Student: A lone tyrosine stands out at this site, its only aromatic residue, in a loop beside a mostly helical surface. It belongs to a DUF6451 domain-containing protein from Schistosoma margrebowiei, and the binder is a nanobody.

Target sequence: MENVESFTYLGSIIDEQGGSDADVKARIGKASTAFLQLKNIWNSKQLSTNIKVRIFNTNVKAVLLYRAETWRTTTTTIKKVQVFINSCLRKILNIHWPDTISNSLLWERTNQLPAEEEIRKRR

Starting nanobody: EVQLQESGGGLVQAGGSLRLSCAASGSIKGALFTGWYRQAPGKQREVVAVIFRGGGPEYVDSVKGRFTISRDNAKNTVYLQMNSLKPEDTAVYYCNVVTDGADPREEWGKGTLVTVSS

Computed backbone of the complex, before any changes:
């Protein structure tokens, strides 16, 4: 029988290689909770989109990107972060199927950078 | 956990003023969001005024120029100065805070009734 220690060593290597992905998943969860806690803001017809986006940046995006400069991120992880941000922004703009806009236009209307560039600037 | 207690509501004639206070049981310095909401009878709760980290104060158009939100971090208190009150301002007013940290939490007060008679 193989030594139990060699299986534990391989498990440790795998965990260390994937550690940043787990932290990013936790950040997305916390940011999602923060976004939902502010639903009355997003649903307000009396607040401008500009104000809603500023609130999003400080109350949701800040939670999402907390210490993002320290992440060892893969392309897949960056895409997950970008998908979450885009989903929130579309809800803020009240954009629903079948009405859709490109990511580029979404970012222009909301004064946002792509997630990869946002994380890079924090470095 | 932070608990919020509103005060200062009451009955006032149109054109009058009230100042609402929201006392927090702990520090609200650095809160991500501090806001006042209101709920008129039979209506959904709506935002009135907000302060958020990195920006604010901001107001809905219906109160801009008449209401002022402020925060006193030393007293852990949020204020809403309401001037030139109108009957349509009649509502229960709620204080709301979203705390800072790795696990932000939303806290609500119990509300204070403001009635503006015509």
């Amino acid at each position: 029988m193989e030594n139990v220690e060699s299986f534990t060593y391989l498990g440790s290597i795998i965990d260390e290689q994937g550690g940043s992905d787990a932290d990013v998943k936790a950040r997305i969860g916390k940011a999602s909770t923060a976004f939902l806690q502010l639903k009355n803001i997003w649903n307000s017809k009396q607040l401008s989109t500009n104000i809603k986006v500023r609130i999003f940046n400080t109350n949701v995006k800040a939670v999402l990107l907390y210490r993002a400069e320290t992440w060892r991120t893969t392309t897949t992880t960056i895409k997950k972060v970008q998908v979450f941000i885009n989903s929130c922004l579309r809800k803020i703009l009240n954009i629903h199927w079948p009405d859709t806009i490109s990511n580029s236009l979404l970012w222009e209307r909301t004064n946002q950078l792509p997630a990869e560039e946002e994380i890079r600037k924090r470095r | 956990e932070v608990q919020l207690q509103e005060s200062g509501g009451g009955l006032v004639q149109a054109g009058g003023s009230l100042r609402l206070s929201c006392a927090a049981s702990g520090s609200i310095k650095g809160a991500l969001f501090t806001g006042w909401y209101r709920q008129a009878p039979g209506k959904q709760r709506e935002v009135v005024a907000v302060i958020f980290r990195g920006g604010g104060p901001e107001y809905v158009d219906s109160v801009k120029g008449r209401f002022t939100i402020s925060r006193d971090n030393a007293k852990n208190t949020v204020y809403l100065q309401m001037n030139s009150l109108k009957p349509e301002d009649t509502a229960v007013y709620y204080c709301n805070v979203v705390t800072d940290g790795a696990d932000p939490r939303e806290e609500w007060g119990k509300g204070t009734l403001v009635t503006v008679s015509s």

Tutor: Every structure and outcome here is a model's prediction, untested by experiment. Numbering runs sequentially along each chain. Each candidate is an edited copy of the template, the best nanobody so far, and is compared with it.

Student: What happens with Leu32→Ala in CDR1 and Arg53→Lys in CDR2?

Tutor: That candidate ranks worse. It trims a hydrophobic side chain and exchanges one positive group for another, but neither it nor the starting design docks reliably, so contacts cannot explain the drop.

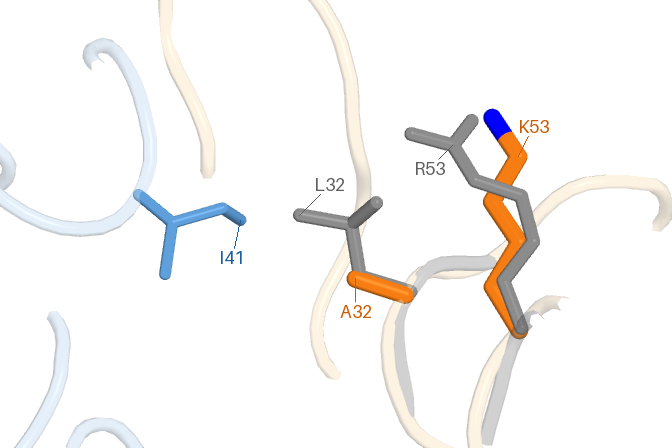
Leu32→Ala and Arg53→Lys, with the old binder laid onto the new pose, showing old side chains in gray, new ones in orange and target Ile41 in blue. Throughout, dashed lines are the polar contacts of just the one model drawn; the text goes by what most predictions agree on, which may be fewer bonds.

Student: And Glu106→Gln, in CDR3?

Tutor: It is expected to help, and becomes the template. A credible pose emerges, with Gln106 hydrogen-bonding to the target's Ala34 backbone, Gln37 and Asn59, and resting against Ala34, Leu38 and Asn59. Unlike glutamate, glutamine can donate hydrogen bonds as well as accept them, which plausibly suits this uncharged patch.

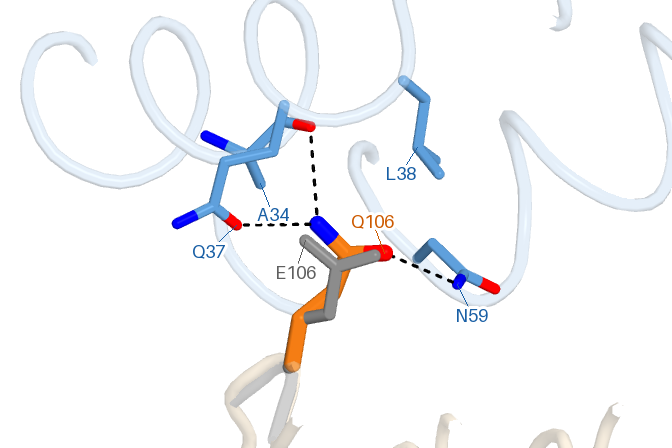
Glu106→Gln with target Ala34, Gln37, Leu38 and Asn59, the old binder laid onto the new pose.

Student: What about Asp103→Gly with Pro104→Leu, both in CDR3?

Tutor: Together they rank far worse, and the pose becomes uncertain. In the template, Asp103 forms salt bridges with target Arg27 and Lys30, while Pro104 lies against that tyrosine, Tyr66. The pair removes a charge and a backbone restraint at once, so this result alone cannot divide the blame.

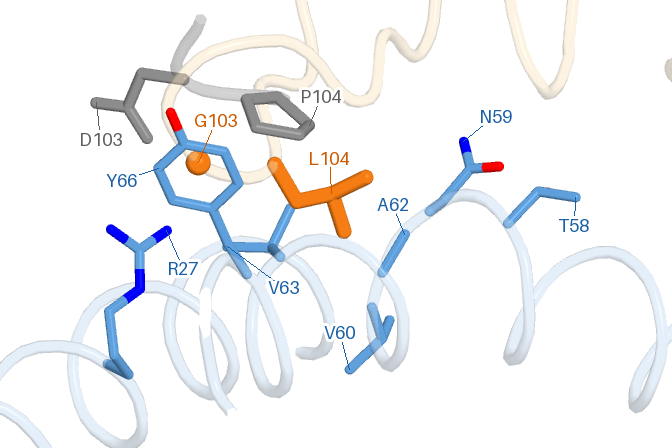
Asp103→Gly and Pro104→Leu laid onto the earlier pose, near target Arg27, Val63 and Tyr66.

Student: How does Val98→Ala in CDR3 fare?

Tutor: It is expected to be a much weaker binder. Val98 sits against target Asn59, and with alanine there is no dependable pose. Removing valine's branches probably leaves a gap in the interface.

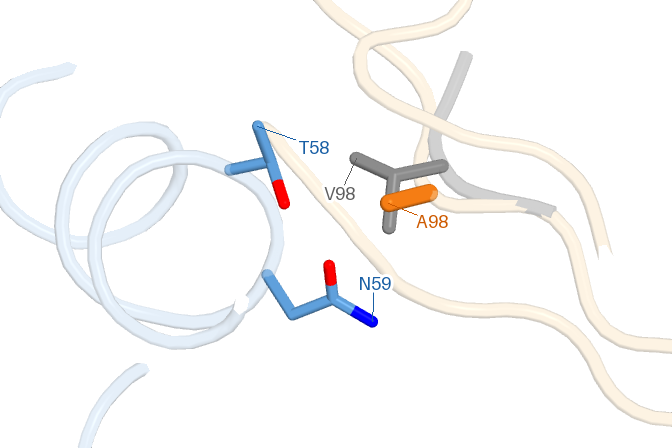
Val98→Ala laid onto the earlier pose, beside target Thr58 and Asn59.

Student: Glu58→Asp in CDR2 keeps the charge. What follows?

Tutor: The edit is expected to hurt. Glu58 makes a salt bridge with target Arg54, whereas the aspartate version has no clear placement. Aspartate is one methylene shorter, so the charge may need glutamate's reach.

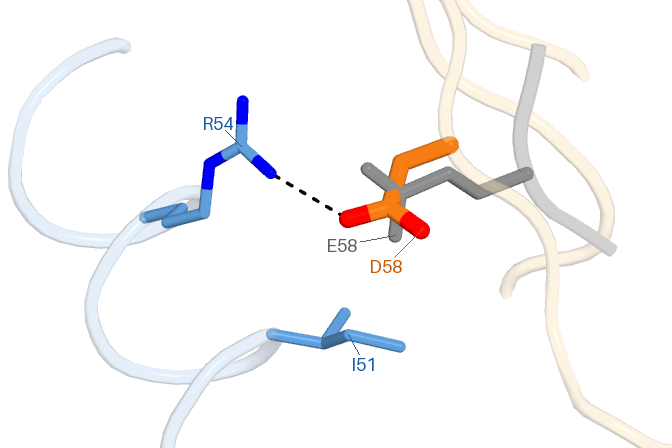
Glu58→Asp with target Ile51 and Arg54.

Student: And Asp100→Leu, in CDR3?

Tutor: It ranks worse, with docking now doubtful. Asp100 has no consistent contact with the target, so no lost interaction accounts for this. It might support the loop's shape, or simply tolerate water better than leucine.

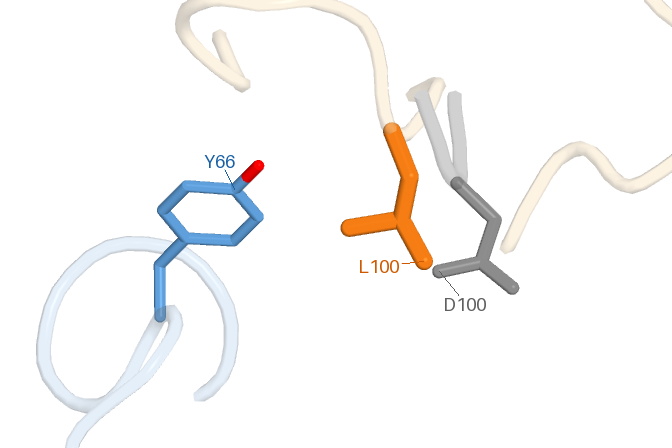
Asp100→Leu with target Tyr66.

Student: What does Asp103→Gly do alone?

Tutor: This candidate is expected to be a weaker binder, and its pose is unreliable. Glycine has no carboxylate to offer target Arg27 and Lys30, which suggests that those salt bridges help anchor CDR3.

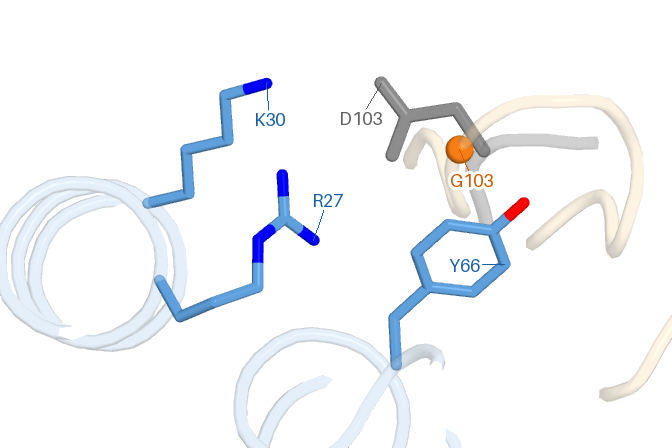
Asp103→Gly with target Arg27, Lys30 and Tyr66.

Student: Suppose we take Asp103→Gln together with Gln106→Met.

Tutor: The pair ranks worse and loses the defined pose. Glutamine at 103 is polar but cannot form a salt bridge. Methionine at 106 lacks the amide that bonded to target Ala34, Gln37 and Asn59. Either loss could be responsible.

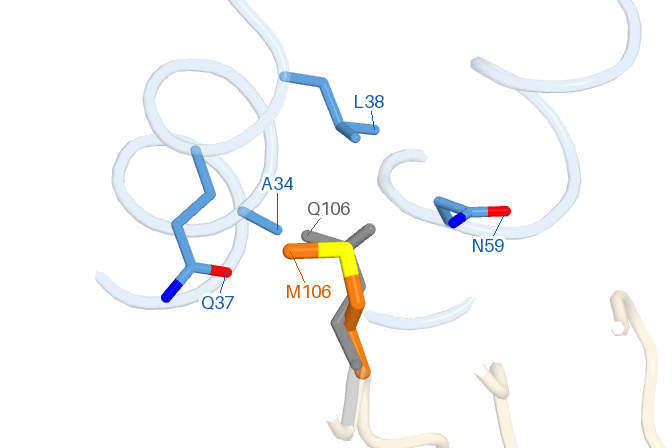
Gln106→Met laid onto the earlier pose, among target Ala34, Gln37, Leu38 and Asn59.

Student: What about Phe52→Gly and Glu58→Pro, in CDR2?

Tutor: They are expected to hurt badly. The template's Phe52 covers target Arg54, Ile55 and Thr58, and its Glu58 pairs with Arg54. The candidate gives up both ring and charge, may distort the backbone too, and finds no convincing placement. The two effects cannot be separated.

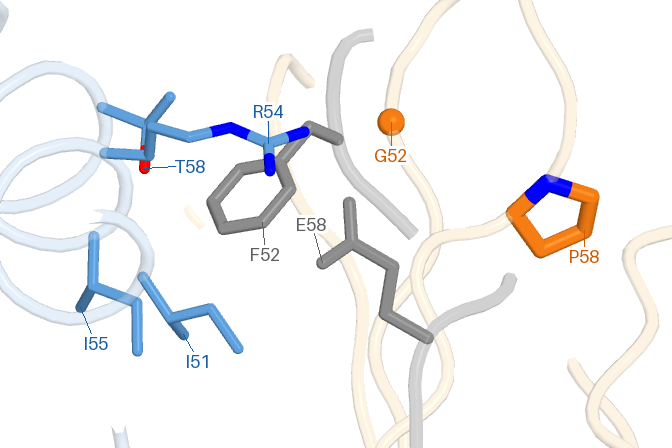
Phe52→Gly and Glu58→Pro laid onto the earlier pose, facing target Ile51, Arg54, Ile55 and Thr58.

Student: And Pro104→Leu by itself?

Tutor: It ranks far worse, even with Asp103 intact. Proline's contact with target Tyr66 gives way to an unresolved pose. Leucine is hydrophobic too, so the likely loss is proline's compact shape or its grip on the loop backbone.

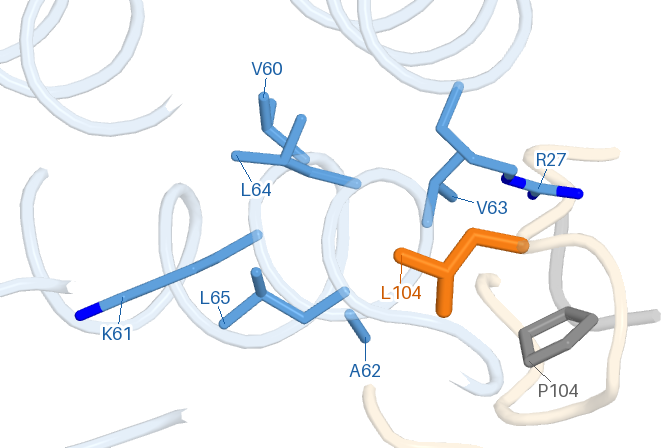
Pro104→Leu laid onto the earlier pose, near target Arg27, Val60, Ala62 and Val63.

Student: What comes of Asn96→Tyr, at the base of CDR3?

Tutor: A much weaker binder is expected. Asn96 hydrogen-bonds to target Asn59, and with tyrosine the nanobody no longer docks clearly. The large ring may not fit there.

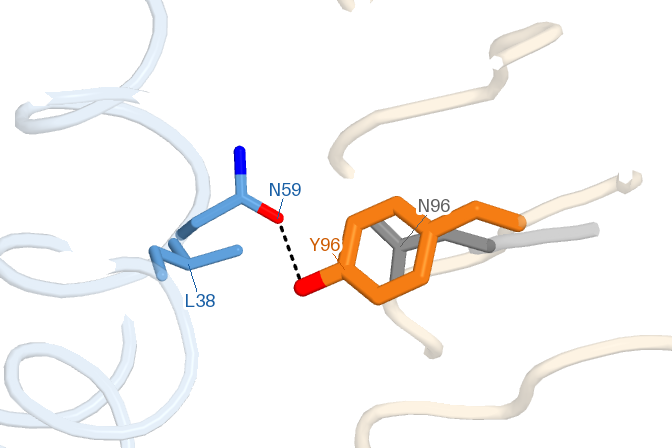
Asn96→Tyr with target Leu38 and Asn59.

Student: And Asn96→Asp?

Tutor: That ranks far better, and is the new template. Asp96 drops the hydrogen bond to target Asn59 and only grazes Leu38, while the pose shifts. The binder's Phe33 gains contact with target Leu38 and Ile41, and its Tyr37 moves from Leu38 to Asn40. Binder Gln44 leaves target Asn40, and Phe52 leaves Thr58. Aspartate's own contact explains little, so I infer that the gain comes from the new seating.

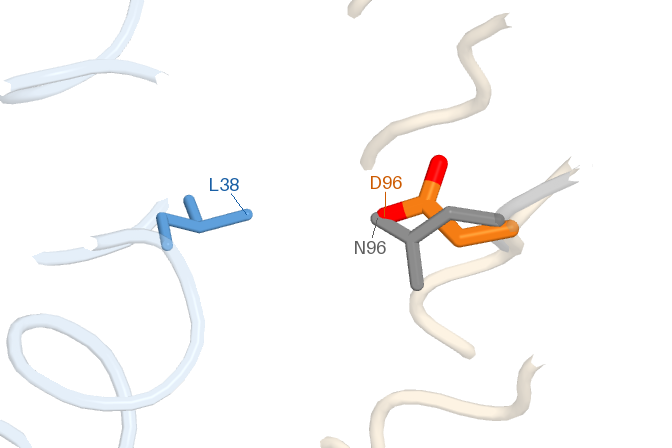
Asn96→Asp beside target Leu38, the old binder laid onto the new pose.

Student: How does Pro104→Leu fare in this template?

Tutor: Again it is expected to hurt severely, though a pose survives. Proline now rests on target Val63, and leucine touches both Val63 and Ala34. Binder Glu46 gains a hydrogen bond to target Gln46, but the backbone of binder Ala102 loses its bond to Arg27. That fits the idea that proline shapes the loop, and that extra contact does not make up for it.

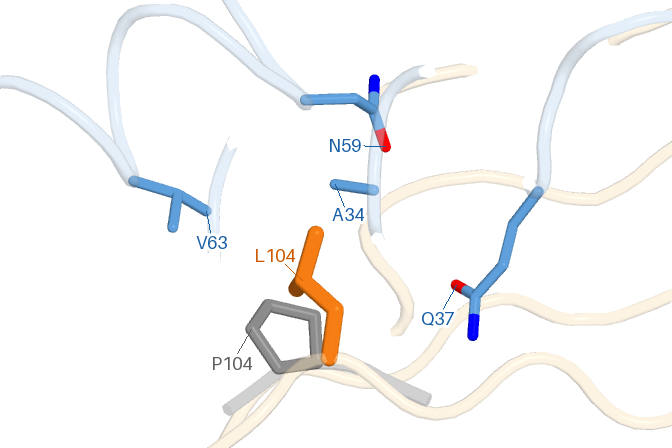
Pro104→Leu with target Ala34, Gln37, Asn59 and Val63.

Student: What about Leu32→Val with Phe33→Tyr, in CDR1?

Tutor: This candidate ranks far worse and cannot be placed with confidence. Leu32 only brushes target Thr58 and Asn59, whereas Phe33 nestles against Leu38, Ile41 and Ile55. A hydroxyl could be costly among those nonpolar side chains, but the tyrosine edit is not isolated.

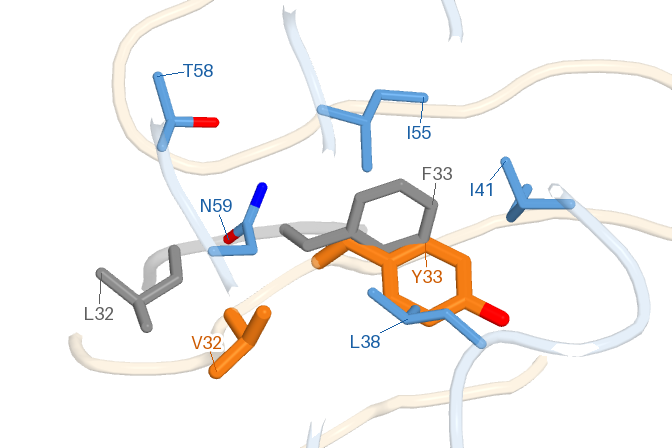
Leu32→Val and Phe33→Tyr with target Leu38, Ile41, Ile55, Thr58 and Asn59.

Student: And Phe52→Gln with Gln106→Asn?

Tutor: Expect a much weaker binder, with no settled pose. In the template, Phe52 lies on target Arg54 and Ile55, and Gln106 now leans on Gln37, with hydrogen bonds involving the backbone of each. Glutamine lacks the ring's flat nonpolar face, and asparagine may fall short of Gln37. Either or both could matter.

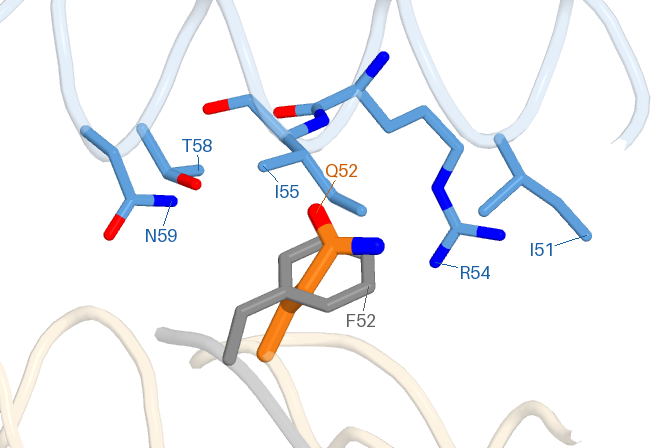
Phe52→Gln with target Ile51, Arg54, Ile55, Thr58 and Asn59.

Student: What does Gly54→Asp in CDR2 do?

Tutor: It ranks far worse. Like glycine, aspartate only skims target Arg54, forming no salt bridge, and binder Gln106 loses its hydrogen bond to the target's Gln37 backbone. The local contacts hardly explain so large a drop. Perhaps this turn needs backbone angles that come easily only to glycine.

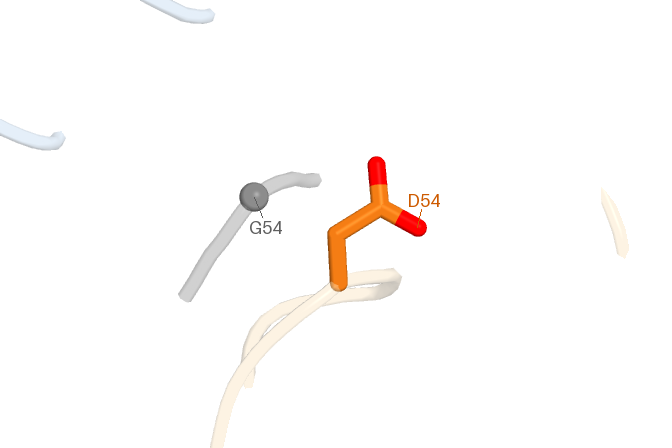
Gly54→Asp, with no target residue close enough to be drawn.

Student: What about Leu32→Val with Val98→Ile?

Tutor: The pair is expected to give a stronger binder, and is carried forward. Val98 only just reached target Leu38 and Asn59, whereas Ile98 sits snugly against Leu38. Val32 stays marginal, grazing Asn59. Binder Tyr37 loses contact with target Ile41, and the Gln106 backbone loses its bond to Gln37. Better filling at 98 would agree with the alanine result, though neither edit can claim the gain alone.

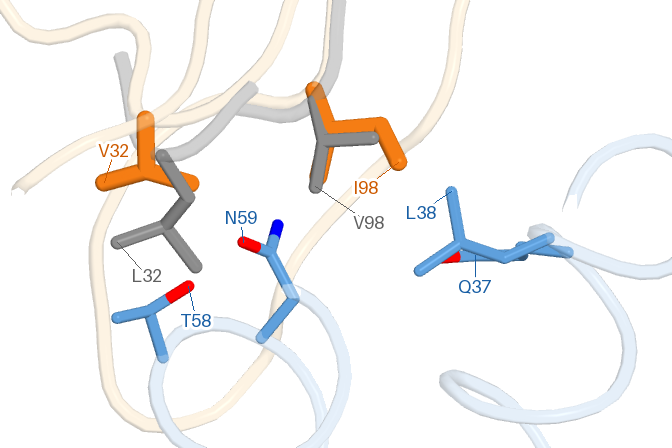
Leu32→Val and Val98→Ile with target Gln37, Leu38, Thr58 and Asn59.

Student: And Phe33→Leu with Pro104→Leu?

Tutor: These edits are expected to hurt greatly. Phe33 spans target Leu38, Ile41, Ile55 and Asn59, but leucine keeps only Asn59. At 104, leucine touches target Asn59 and Val63 without proline's backbone hydrogen bond to Gln37. Since Pro104→Leu is already damaging alone, the cost of losing the phenylalanine is uncertain.

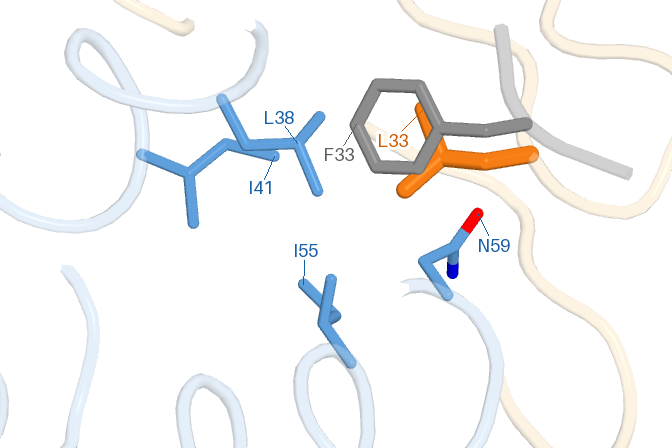
Phe33→Leu with target Leu38, Ile41, Ile55 and Asn59.

Student: Which design comes out best overall?

Tutor: The one carrying Glu106→Gln, Asn96→Asp, Leu32→Val and Val98→Ile. It ranks far better than the start and has a confidently predicted interface.

Its sequence is: EVQLQESGGGLVQAGGSLRLSCAASGSIKGAVFTGWYRQAPGKQREVVAVIFRGGGPEYVDSVKGRFTISRDNAKNTVYLQMNSLKPEDTAVYYCDVITDGADPRQEWGKGTLVTVSS

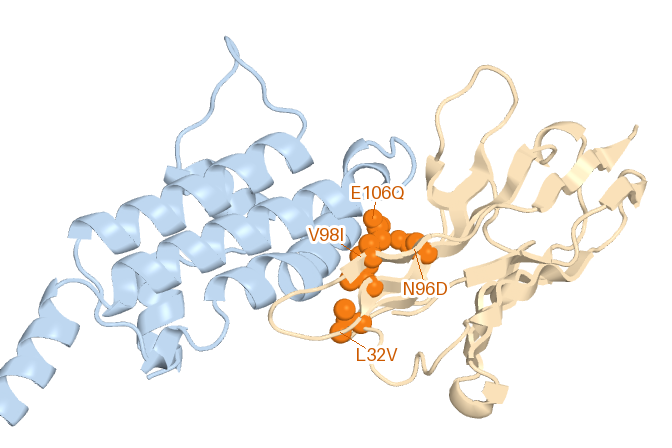
The whole final complex, with the target pale blue, the binder pale orange and the side chains that differ from the start as orange spheres.

Student: So what does this target want from a binder?

Tutor: The predictions favor nonpolar cover for the target's Leu38, Ile41 and Ile55, supplied by binder Phe33, Ile98 and Phe52, although the evidence for each comes largely from paired edits. Around that patch they favor acids facing the target's basic residues: Glu58, at its full length, for Arg54, and Asp103 for Lys30.

In CDR3 they favor proline at 104 against target Val63, a neutral glutamine at 106 bonding to Gln37, and aspartate at 96, apparently for the pose it allows. Binder Ala102 meets target Tyr66 and bonds to Arg27 through its backbone. The framework contributes too, though these positions go unedited: Tyr37 meets target Asn40, Val47 and Val60 touch Leu47, and Asp61 and Ser62 hydrogen-bond to Gln46.

The predictions argue against leucine at 104, a bulky ring at 96, shrinking 98, and shortening or removing those facing acids. They also favor keeping Gly54 and Asp100, even though these binder residues make little or no contact with the target.